The target is a lipocalin-like domain-containing protein from Flavobacteriaceae.

Target sequence: MKKTNLLAILLIISTLLSSCSSDDSQENSICGEIIDQPAKGVFRGFNFTVTGGDFRSQFDEYFCRIHVFEVTGGSCTFPEFEPIQGSIIFSLSNLSPQTITLSDVLGEGESLNFNTIETIDNESVTIVELATCGKIEITEASETMITGRVVATGQKGSTINGNFTLDLCQN

Starting minibinder sequence: MSRRARLEAGGIRVDLTDDEVVIYRNGEEIASAPLNGPTQEDVDYYAFQLKRRFKGAPVEVRIS

Structure prediction before any mutation:
Amino acid sequence: MKKTNLLAILLIISTLLSSCSSDDSQENSICGEIIDQPAKGVFRGFNFTVTGGDFRSQFDEYFCRIHVFEVTGGSCTFPEFEPIQGSIIFSLSNLSPQTITLSDVLGEGESLNFNTIETIDNESVTIVELATCGKIEITEASETMITGRVVATGQKGSTINGNFTLDLCQN
Amino acid sequence: MSRRARLEAGGIRVDLTDDEVVIYRNGEEIASAPLNGPTQEDVDYYAFQLKRRFKGAPVEVRIS
């Protein structure tokens, strides 16, 4: 029996993350233009306006979440597996101003997820919807705060467009 | 707490329990590490990683 430690998981996650970055900027035209507004859109058929966001360092990258539900105060940790809670998720390899092109095609662009929880057959199931187009523009980033804006449309019709701020997760 | 989650895509399965994460490839354990309970953040993280790796395949996620 072998107890593979955190280093082995990092290696496997790194293999899963074999990044292929494409400098193709066409997705902005296909998915529309970013509007100067607090980020808002449609999530599982419900309109939302961003309520906050967080990020944390994880496995040599920054795991970023944009909060889309109306509950009070954003927190680094969602309180529980709630059926109508959702999040919009992406990652950054560094904390610098940058533009990330989004795609749902392997080897093209980067990834952004629209994640929700639904009850199916009396079980909680996380539904993962990948963005098919769009971009993320990081305008300012530091060890404690990331400011940016985004436009994206998901495979199931979810959308987001506008500005966001992510705070460092301290959990 | 005895919450569990399972994520599957492309022949990879990730099992999250209250004290460990275990990763299988085609049914064979290939990695494990300590975990302090599965939270929604843990599920979101592994779902994102699997979806990034297997963009054309569905990611199945069950929470029990």
């Amino acid at each position: 029996m072998k107890k593979t430690n955190l280093l082995a998981i990092l290696l496997i996650i790194s293999t899963l993350l074999s990044s292929c970055s494409s400098d193709d900027s066409q997705e902005n035209s296909i998915c529309g233009e970013i509007i100067d507004q607090p980020a808002k859109g449609v999530f599982r058929g419900f309109n939302f306006t961003v309520t906050g966001g967080d990020f944390r360092s994880q496995f040599d990258e920054y795991f970023c979440r944009i909060h889309v539900f109306e509950v009070t105060g954003g927190s680094c940790t969602f309180p529980e597996f709630e059926p109508i809670q959702g999040s919009i998720i992406f990652s950054l390899s560094n904390l610098s101003p940058q533009t990330i092109t989004l795609s749902d095609v392997l080897g093209e662009g980067e990834s952004l997820n629209f994640n929700t929880i639904e009850t199916i057959d009396n079980e909680s199931v996380t539904i993962v919807e990948l963005a098919t187009c769009g971009k993320i523009e990081i305008t300012e980033a530091s060890e404690t705060m990331i400011t940016g804006r985004v436009v994206a449309t998901g495979q199931k019709g979810s959308t987001i467009n506008g500005n966001f701020t992510l705070d460092l997760c301290q959990n | 707490m005895s919450r569990r989650a399972r994520l599957e895509a492309g022949g990879i399965r990730v099992d999250l329990t209250d004290d460990e994460v275990v990763i299988y490839r085609n049914g064979e354990e290939i990695a494990s590490a300590p975990l302090n309970g599965p939270t929604q953040e843990d599920v979101d993280y592994y779902a994102f990683q699997l979806k990034r790796r297997f963009k054309g395949a569905p990611v199945e996620v069950r929470i029990s």

All structures and binding effects here are computed predictions, with no experimental measurements behind them.

Trial 1. Do S32A, in the binder's fourth strand, and K51R, in its helix, compromise binding?

Result: Yes, predicted binding is weaker. Neither this variant nor the starting design docks convincingly, so contacts cannot explain the difference. The starting design remains the incumbent, the best so far.

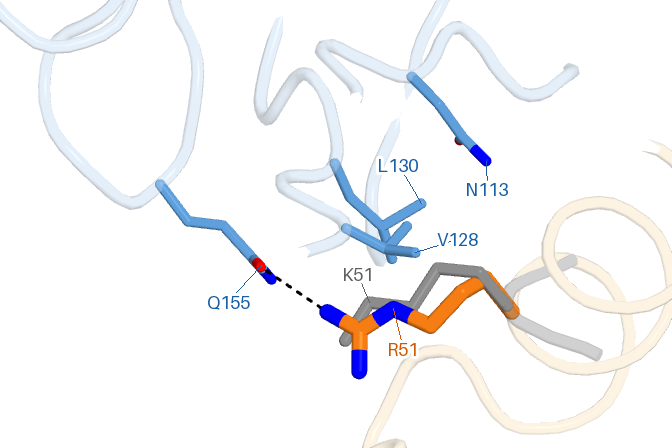
K51R near target Asn113, Val128 and Leu130, with the old side chain gray, the new one orange and target residues blue. These views use one predicted model apiece and draw its polar contacts as dashes; only those that persist from model to model count as bonds in the text.

Trial 2. Could V61A, in the fifth strand, cost the binder some grip?

Result: No, the predicted grip tightens greatly, and V61A is carried forward. A credible complex appears, with binder Ala61 making a backbone-to-backbone hydrogen bond to target Thr126. The smaller side chain may help the two strands settle together.

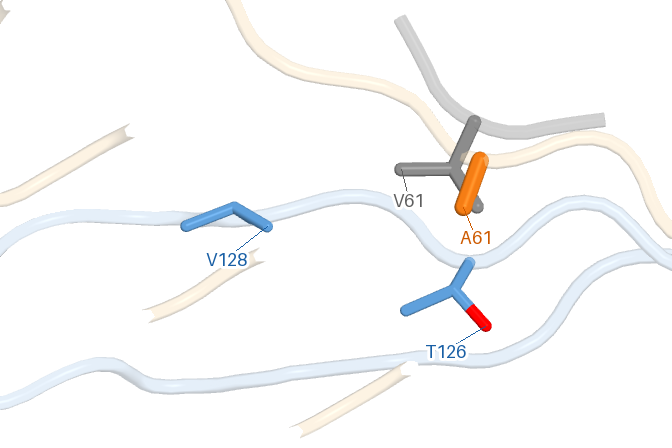
V61A beside target Thr126 and Val128.

Trial 3. What's the verdict on A33S, in the fourth strand, with K51L?

Result: Unfavourable, with much weaker predicted binding. In the incumbent, Ala33 rests on target Leu6, and Lys51 lies against target Val128 and Leu130. The variant has no reliable placement. Serine's polarity or the loss of lysine's reach could be responsible, but the two cannot be separated.

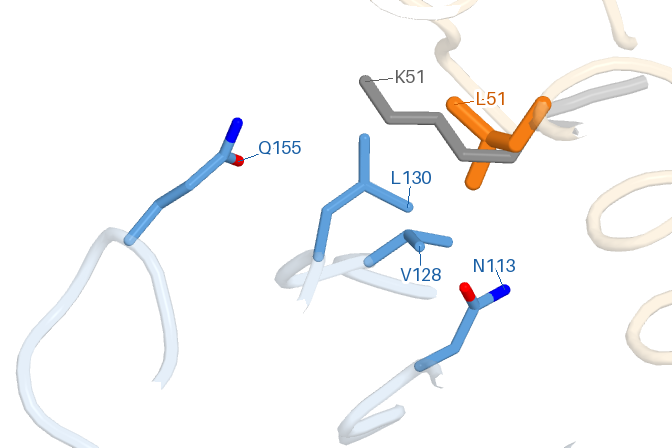
K51L near target Asn113, Val128 and Leu130.

Trial 4. Does the helix mutation D44E reduce the binder's hold?

Result: Yes, the modelled hold is greatly reduced. Both acids form a salt bridge with target Arg65 and touch Ile89, but glutamate loses contact with Phe63 and hydrogen-bonds to Ser87 instead of Asn115. Binder Gln40 also loses its bond to target Thr126. Despite new contacts with target Phe81, the extra carbon seems to push the helix out of position.

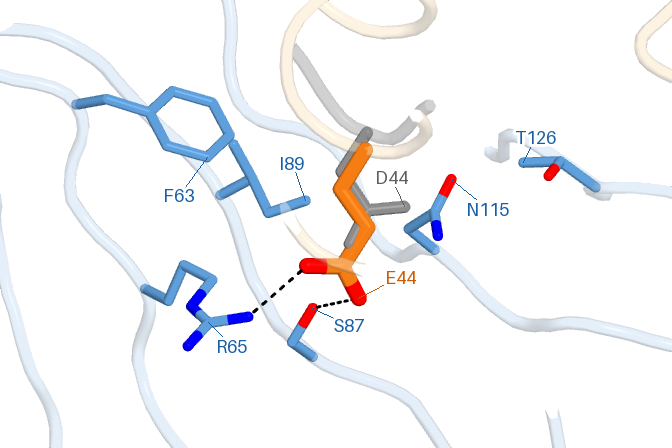
D44E among target Phe63, Arg65, Ser87, Ile89 and Asn115.

Trial 5. Does Q49M, further along the helix, leave binding unchanged?

Result: Yes, predicted binding is about the same, and the incumbent stays. Glutamine's hydrogen bond to target Glu61 gives way to methionine's contacts with target Ile13, Phe59 and Phe63. Nonpolar packing apparently makes up for the polar bond.

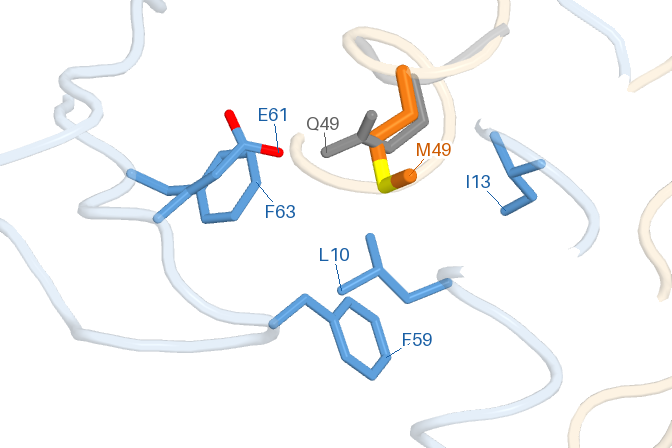
Q49M with target Ile13, Phe59, Glu61 and Phe63.

Trial 6. Does I63L, in the fifth strand, compromise binding relative to the incumbent?

Result: No, it is a predicted improvement and is kept. Leucine preserves the backbone hydrogen bond to target Ser124 but gives up isoleucine's packing there. Contacts with target Ile9, Ile12 and Leu16 also disappear elsewhere, so the contacts leave this gain unexplained.

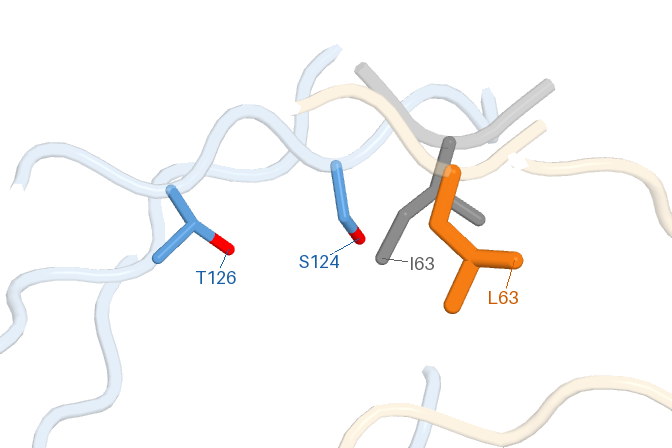
I63L beside target Ser124 and Thr126.

Trial 7. Could I30V, in the fourth strand, loosen the grip?

Result: No, the computed grip stays roughly as before, and the mutation is set aside. Binder Ile30 has no consistent partner, while valine touches target Ile12 to little effect.

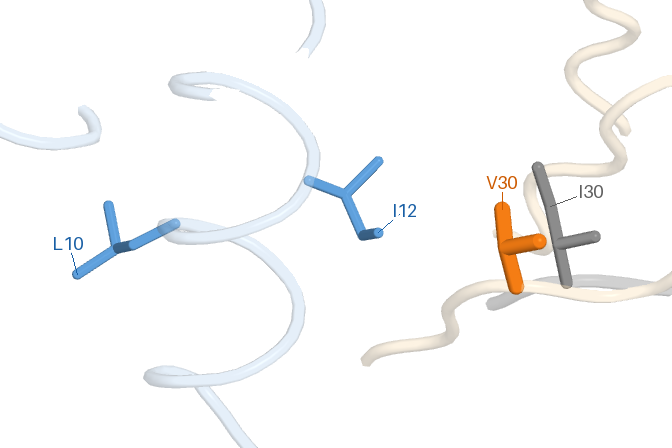
I30V near target Leu10 and Ile12.

Trial 8. What's the verdict on E41A, in the helix, with the reversal A61V?

Result: Unfavourable, as predicted binding falls sharply. Binder Glu41 contacts target Arg65 and forms a salt bridge with Arg56, though it sits near the like-charged Asp54. Alanine only grazes these arginines. Binder Val61 keeps the backbone bond to target Thr126 and adds packing, but binder Gln40 loses its bond to that threonine. Trial 2 makes valine a suspect, though alanine's lost contacts may matter too.

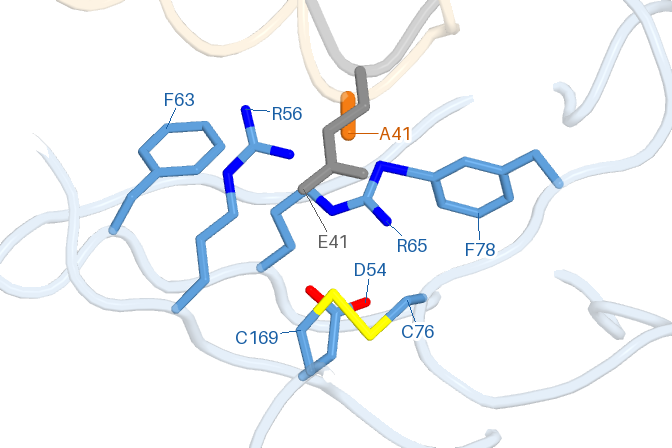
E41A with target Asp54, Arg56, Phe63 and Arg65.

Trial 9. Do I23V, in the third strand, and Q49G weaken the binder's hold?

Result: Yes, the predicted hold is much weaker, and docking becomes uncertain. Binder Ile23 has no lasting target contact, whereas Gln49 bonds to target Glu61. Unlike methionine, glycine offers no replacement packing and tends to destabilize helices. That is a plausible cause, though I23V could also disturb the fold.

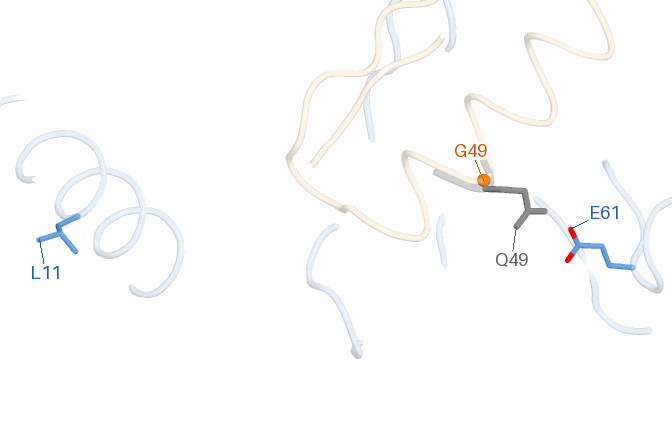
Q49G near target Leu11 and Glu61.

Trial 10. Do E41T and the loop mutation V59L leave binding unchanged?

Result: No, predicted binding goes up, and both enter the incumbent. Binder Thr41 trades the salt bridge with target Arg56 for a hydrogen bond to Arg65, and removes a negative charge near Asp54. Binder Leu59 sits on target Val128, as valine did. Elsewhere, binder Lys55 exchanges bonds to the target backbone at Val105 and Glu108 for one at Gly109. Relieving repulsion while keeping a polar contact may help, but neither mutation is tested alone.

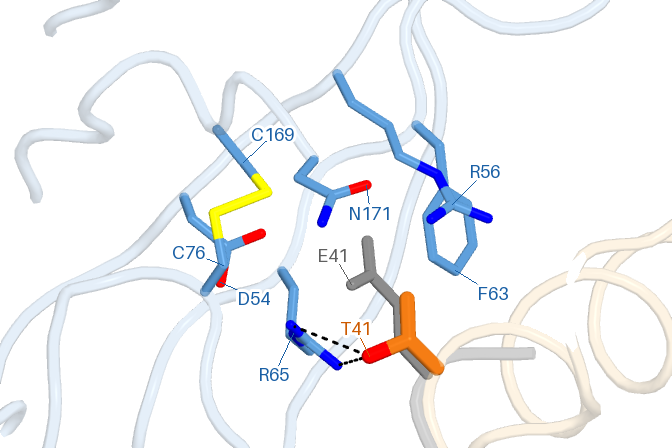
E41T with target Asp54, Arg56, Phe63 and Arg65.

Trial 11. Does K55S, in the loop after the helix, compromise binding?

Result: Yes, severely, according to the prediction. Binder Lys55 hydrogen-bonds to the backbone of target Ser103 and Gly109 while lying against Asp104, Val105 and Leu130. With serine, no dependable complex forms, probably because it is too short to reach these partners.

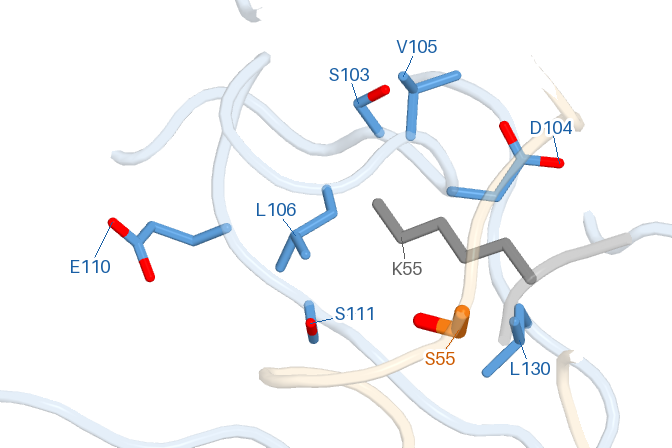
K55S with target Ser103, Asp104, Val105 and Leu130.

Trial 12. Could E20R, in the third strand, and R53Q, in the helix, cost some grip?

Result: No, the expected grip is about the same, and neither is kept. Binder position 20 makes no regular target contact with either charge. Binder Gln53 leans on target Ile13 and Leu17 just as arginine does, suggesting that packing matters more than charge here.

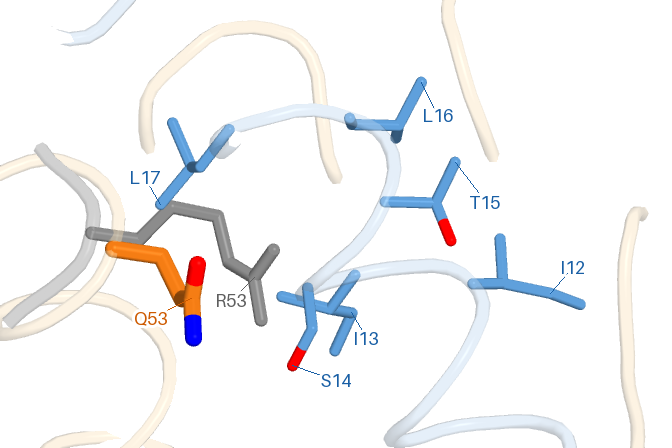
R53Q beside target Ile13 and Leu17.

Trial 13. What's the verdict on R62P, in the fifth strand?

Result: Unfavourable, with a large predicted loss. Binder Arg62 forms a salt bridge with target Glu123 and covers Val125, while proline only brushes that stretch. Binder Asp44 also loses its salt bridge to target Arg65. Proline lacks both the charge and a backbone NH, and likely distorts the strand.

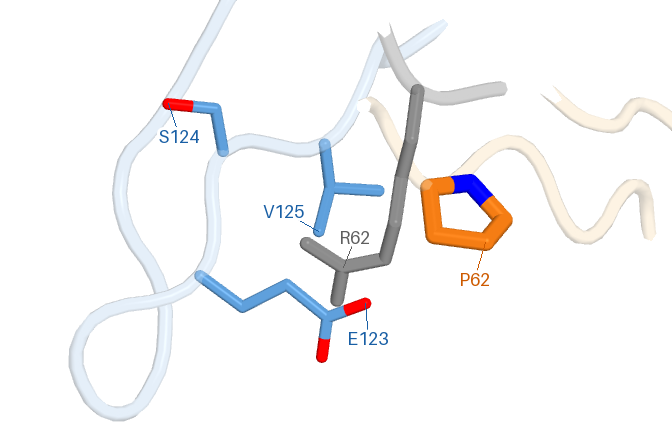
R62P opposite target Glu123, Ser124 and Val125.

Trial 14. Does I30V reduce the hold when tried on the current incumbent?

Result: No, the modelled hold is essentially unaffected, and the incumbent stays. Binder Ile30 skims target Thr4, while valine finds no steady partner. Even with a new contact between binder Ser32 and target Lys3, this edge seems to matter little.

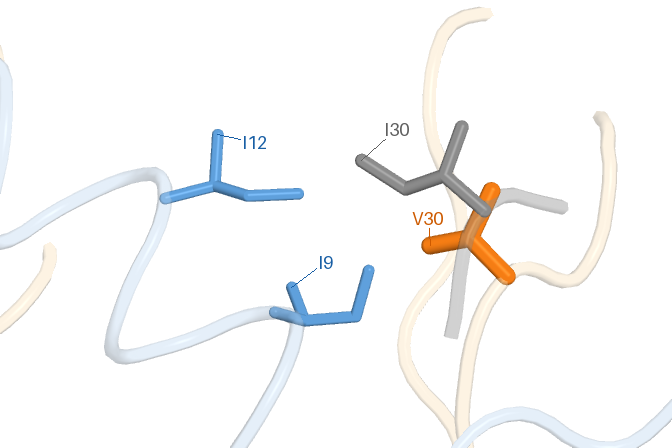
I30V near target Ile9 and Ile12.

Trial 15. Does Q40L, in the helix, leave binding unchanged?

Result: No, predicted binding goes down. Leucine keeps glutamine's contacts with target Phe78 and Ile117 and adds Phe81, but cannot hydrogen-bond to Thr126. Other contacts shift too, with binder Asp44 leaving target Phe63. The added packing seems a poor substitute for the polar bond.

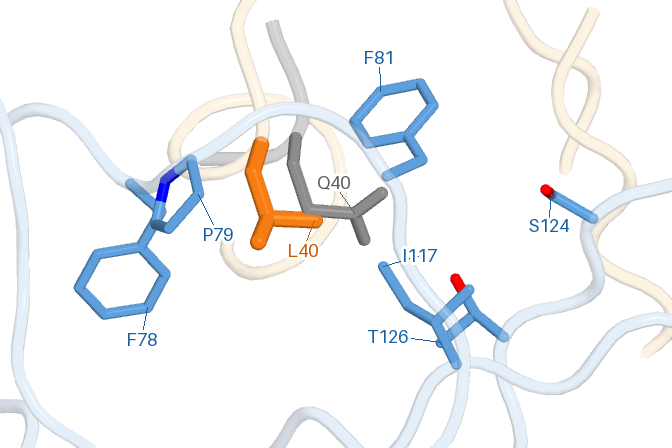
Q40L among target Phe78, Phe81, Ile117 and Thr126.

Trial 16. Do Y46F, in the helix, and A61K compromise binding?

Result: Yes, predicted binding is far weaker, with no trustworthy docking. In the incumbent, Tyr46 only grazes target Phe59, while Ala61 pairs with the backbone of target Thr126. Crowding by lysine would fit the earlier preference for alanine over valine, but losing tyrosine's hydroxyl may contribute.

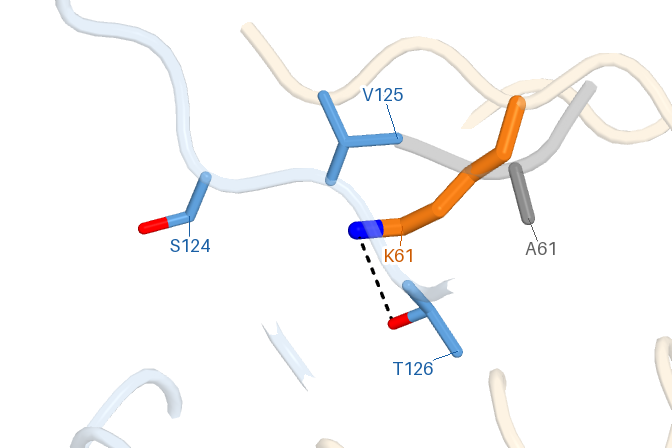
A61K opposite target Ser124, Val125 and Thr126.

The best design comes from trial 10 and carries E41T, V59L, V61A and I63L. Its interface is modelled with confidence, and its predicted binding is far better than the starting design's.

Final sequence: MSRRARLEAGGIRVDLTDDEVVIYRNGEEIASAPLNGPTQTDVDYYAFQLKRRFKGAPLEARLS

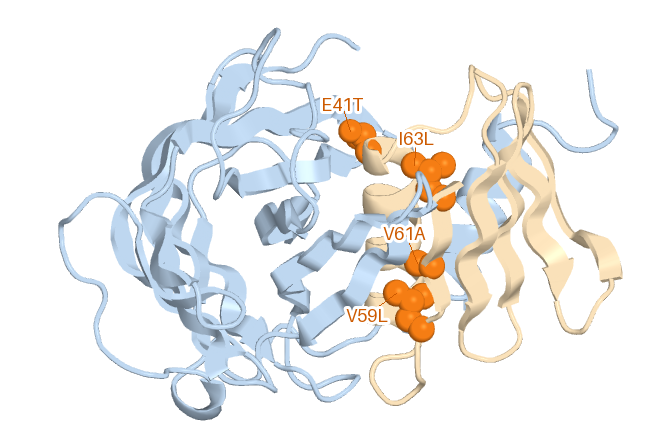
The final complex, with the target pale blue, the binder pale orange and side chains that differ from the start as orange spheres.

So what does this target want? The predictions favor a binder strand paired with target Ser124 and Thr126. That strand does best with a small alanine at 61, an arginine at 62 facing target Glu123, and leucine at 63.

On the binder's helix, they favor Gln40 for its hydrogen bond to target Thr126 and the short Asp44 for its salt bridge to Arg65. Neutral, polar Thr41 also bonds to Arg65, though its benefit is seen only together with Leu59. Position 49 accepts either a hydrogen-bonding or a nonpolar side chain of some length. Beyond the helix, Lys55 supplies the reach and donor group for the target's loop backbone.

Binder Asp42, Tyr45, Phe48 and Arg52 are never varied, but they also carry the modelled interface. The two aromatics pack around target Phe63, while Asp42 and Arg52 form salt bridges with target Arg56 and Glu61, respectively.

The predictions argue against leucine at binder position 40, glutamate at 44, serine at 55 and proline at 62. Larger residues at 61, glycine at 49 and replacements for Lys51 also look risky, although the evidence for the latter two comes only from paired mutations.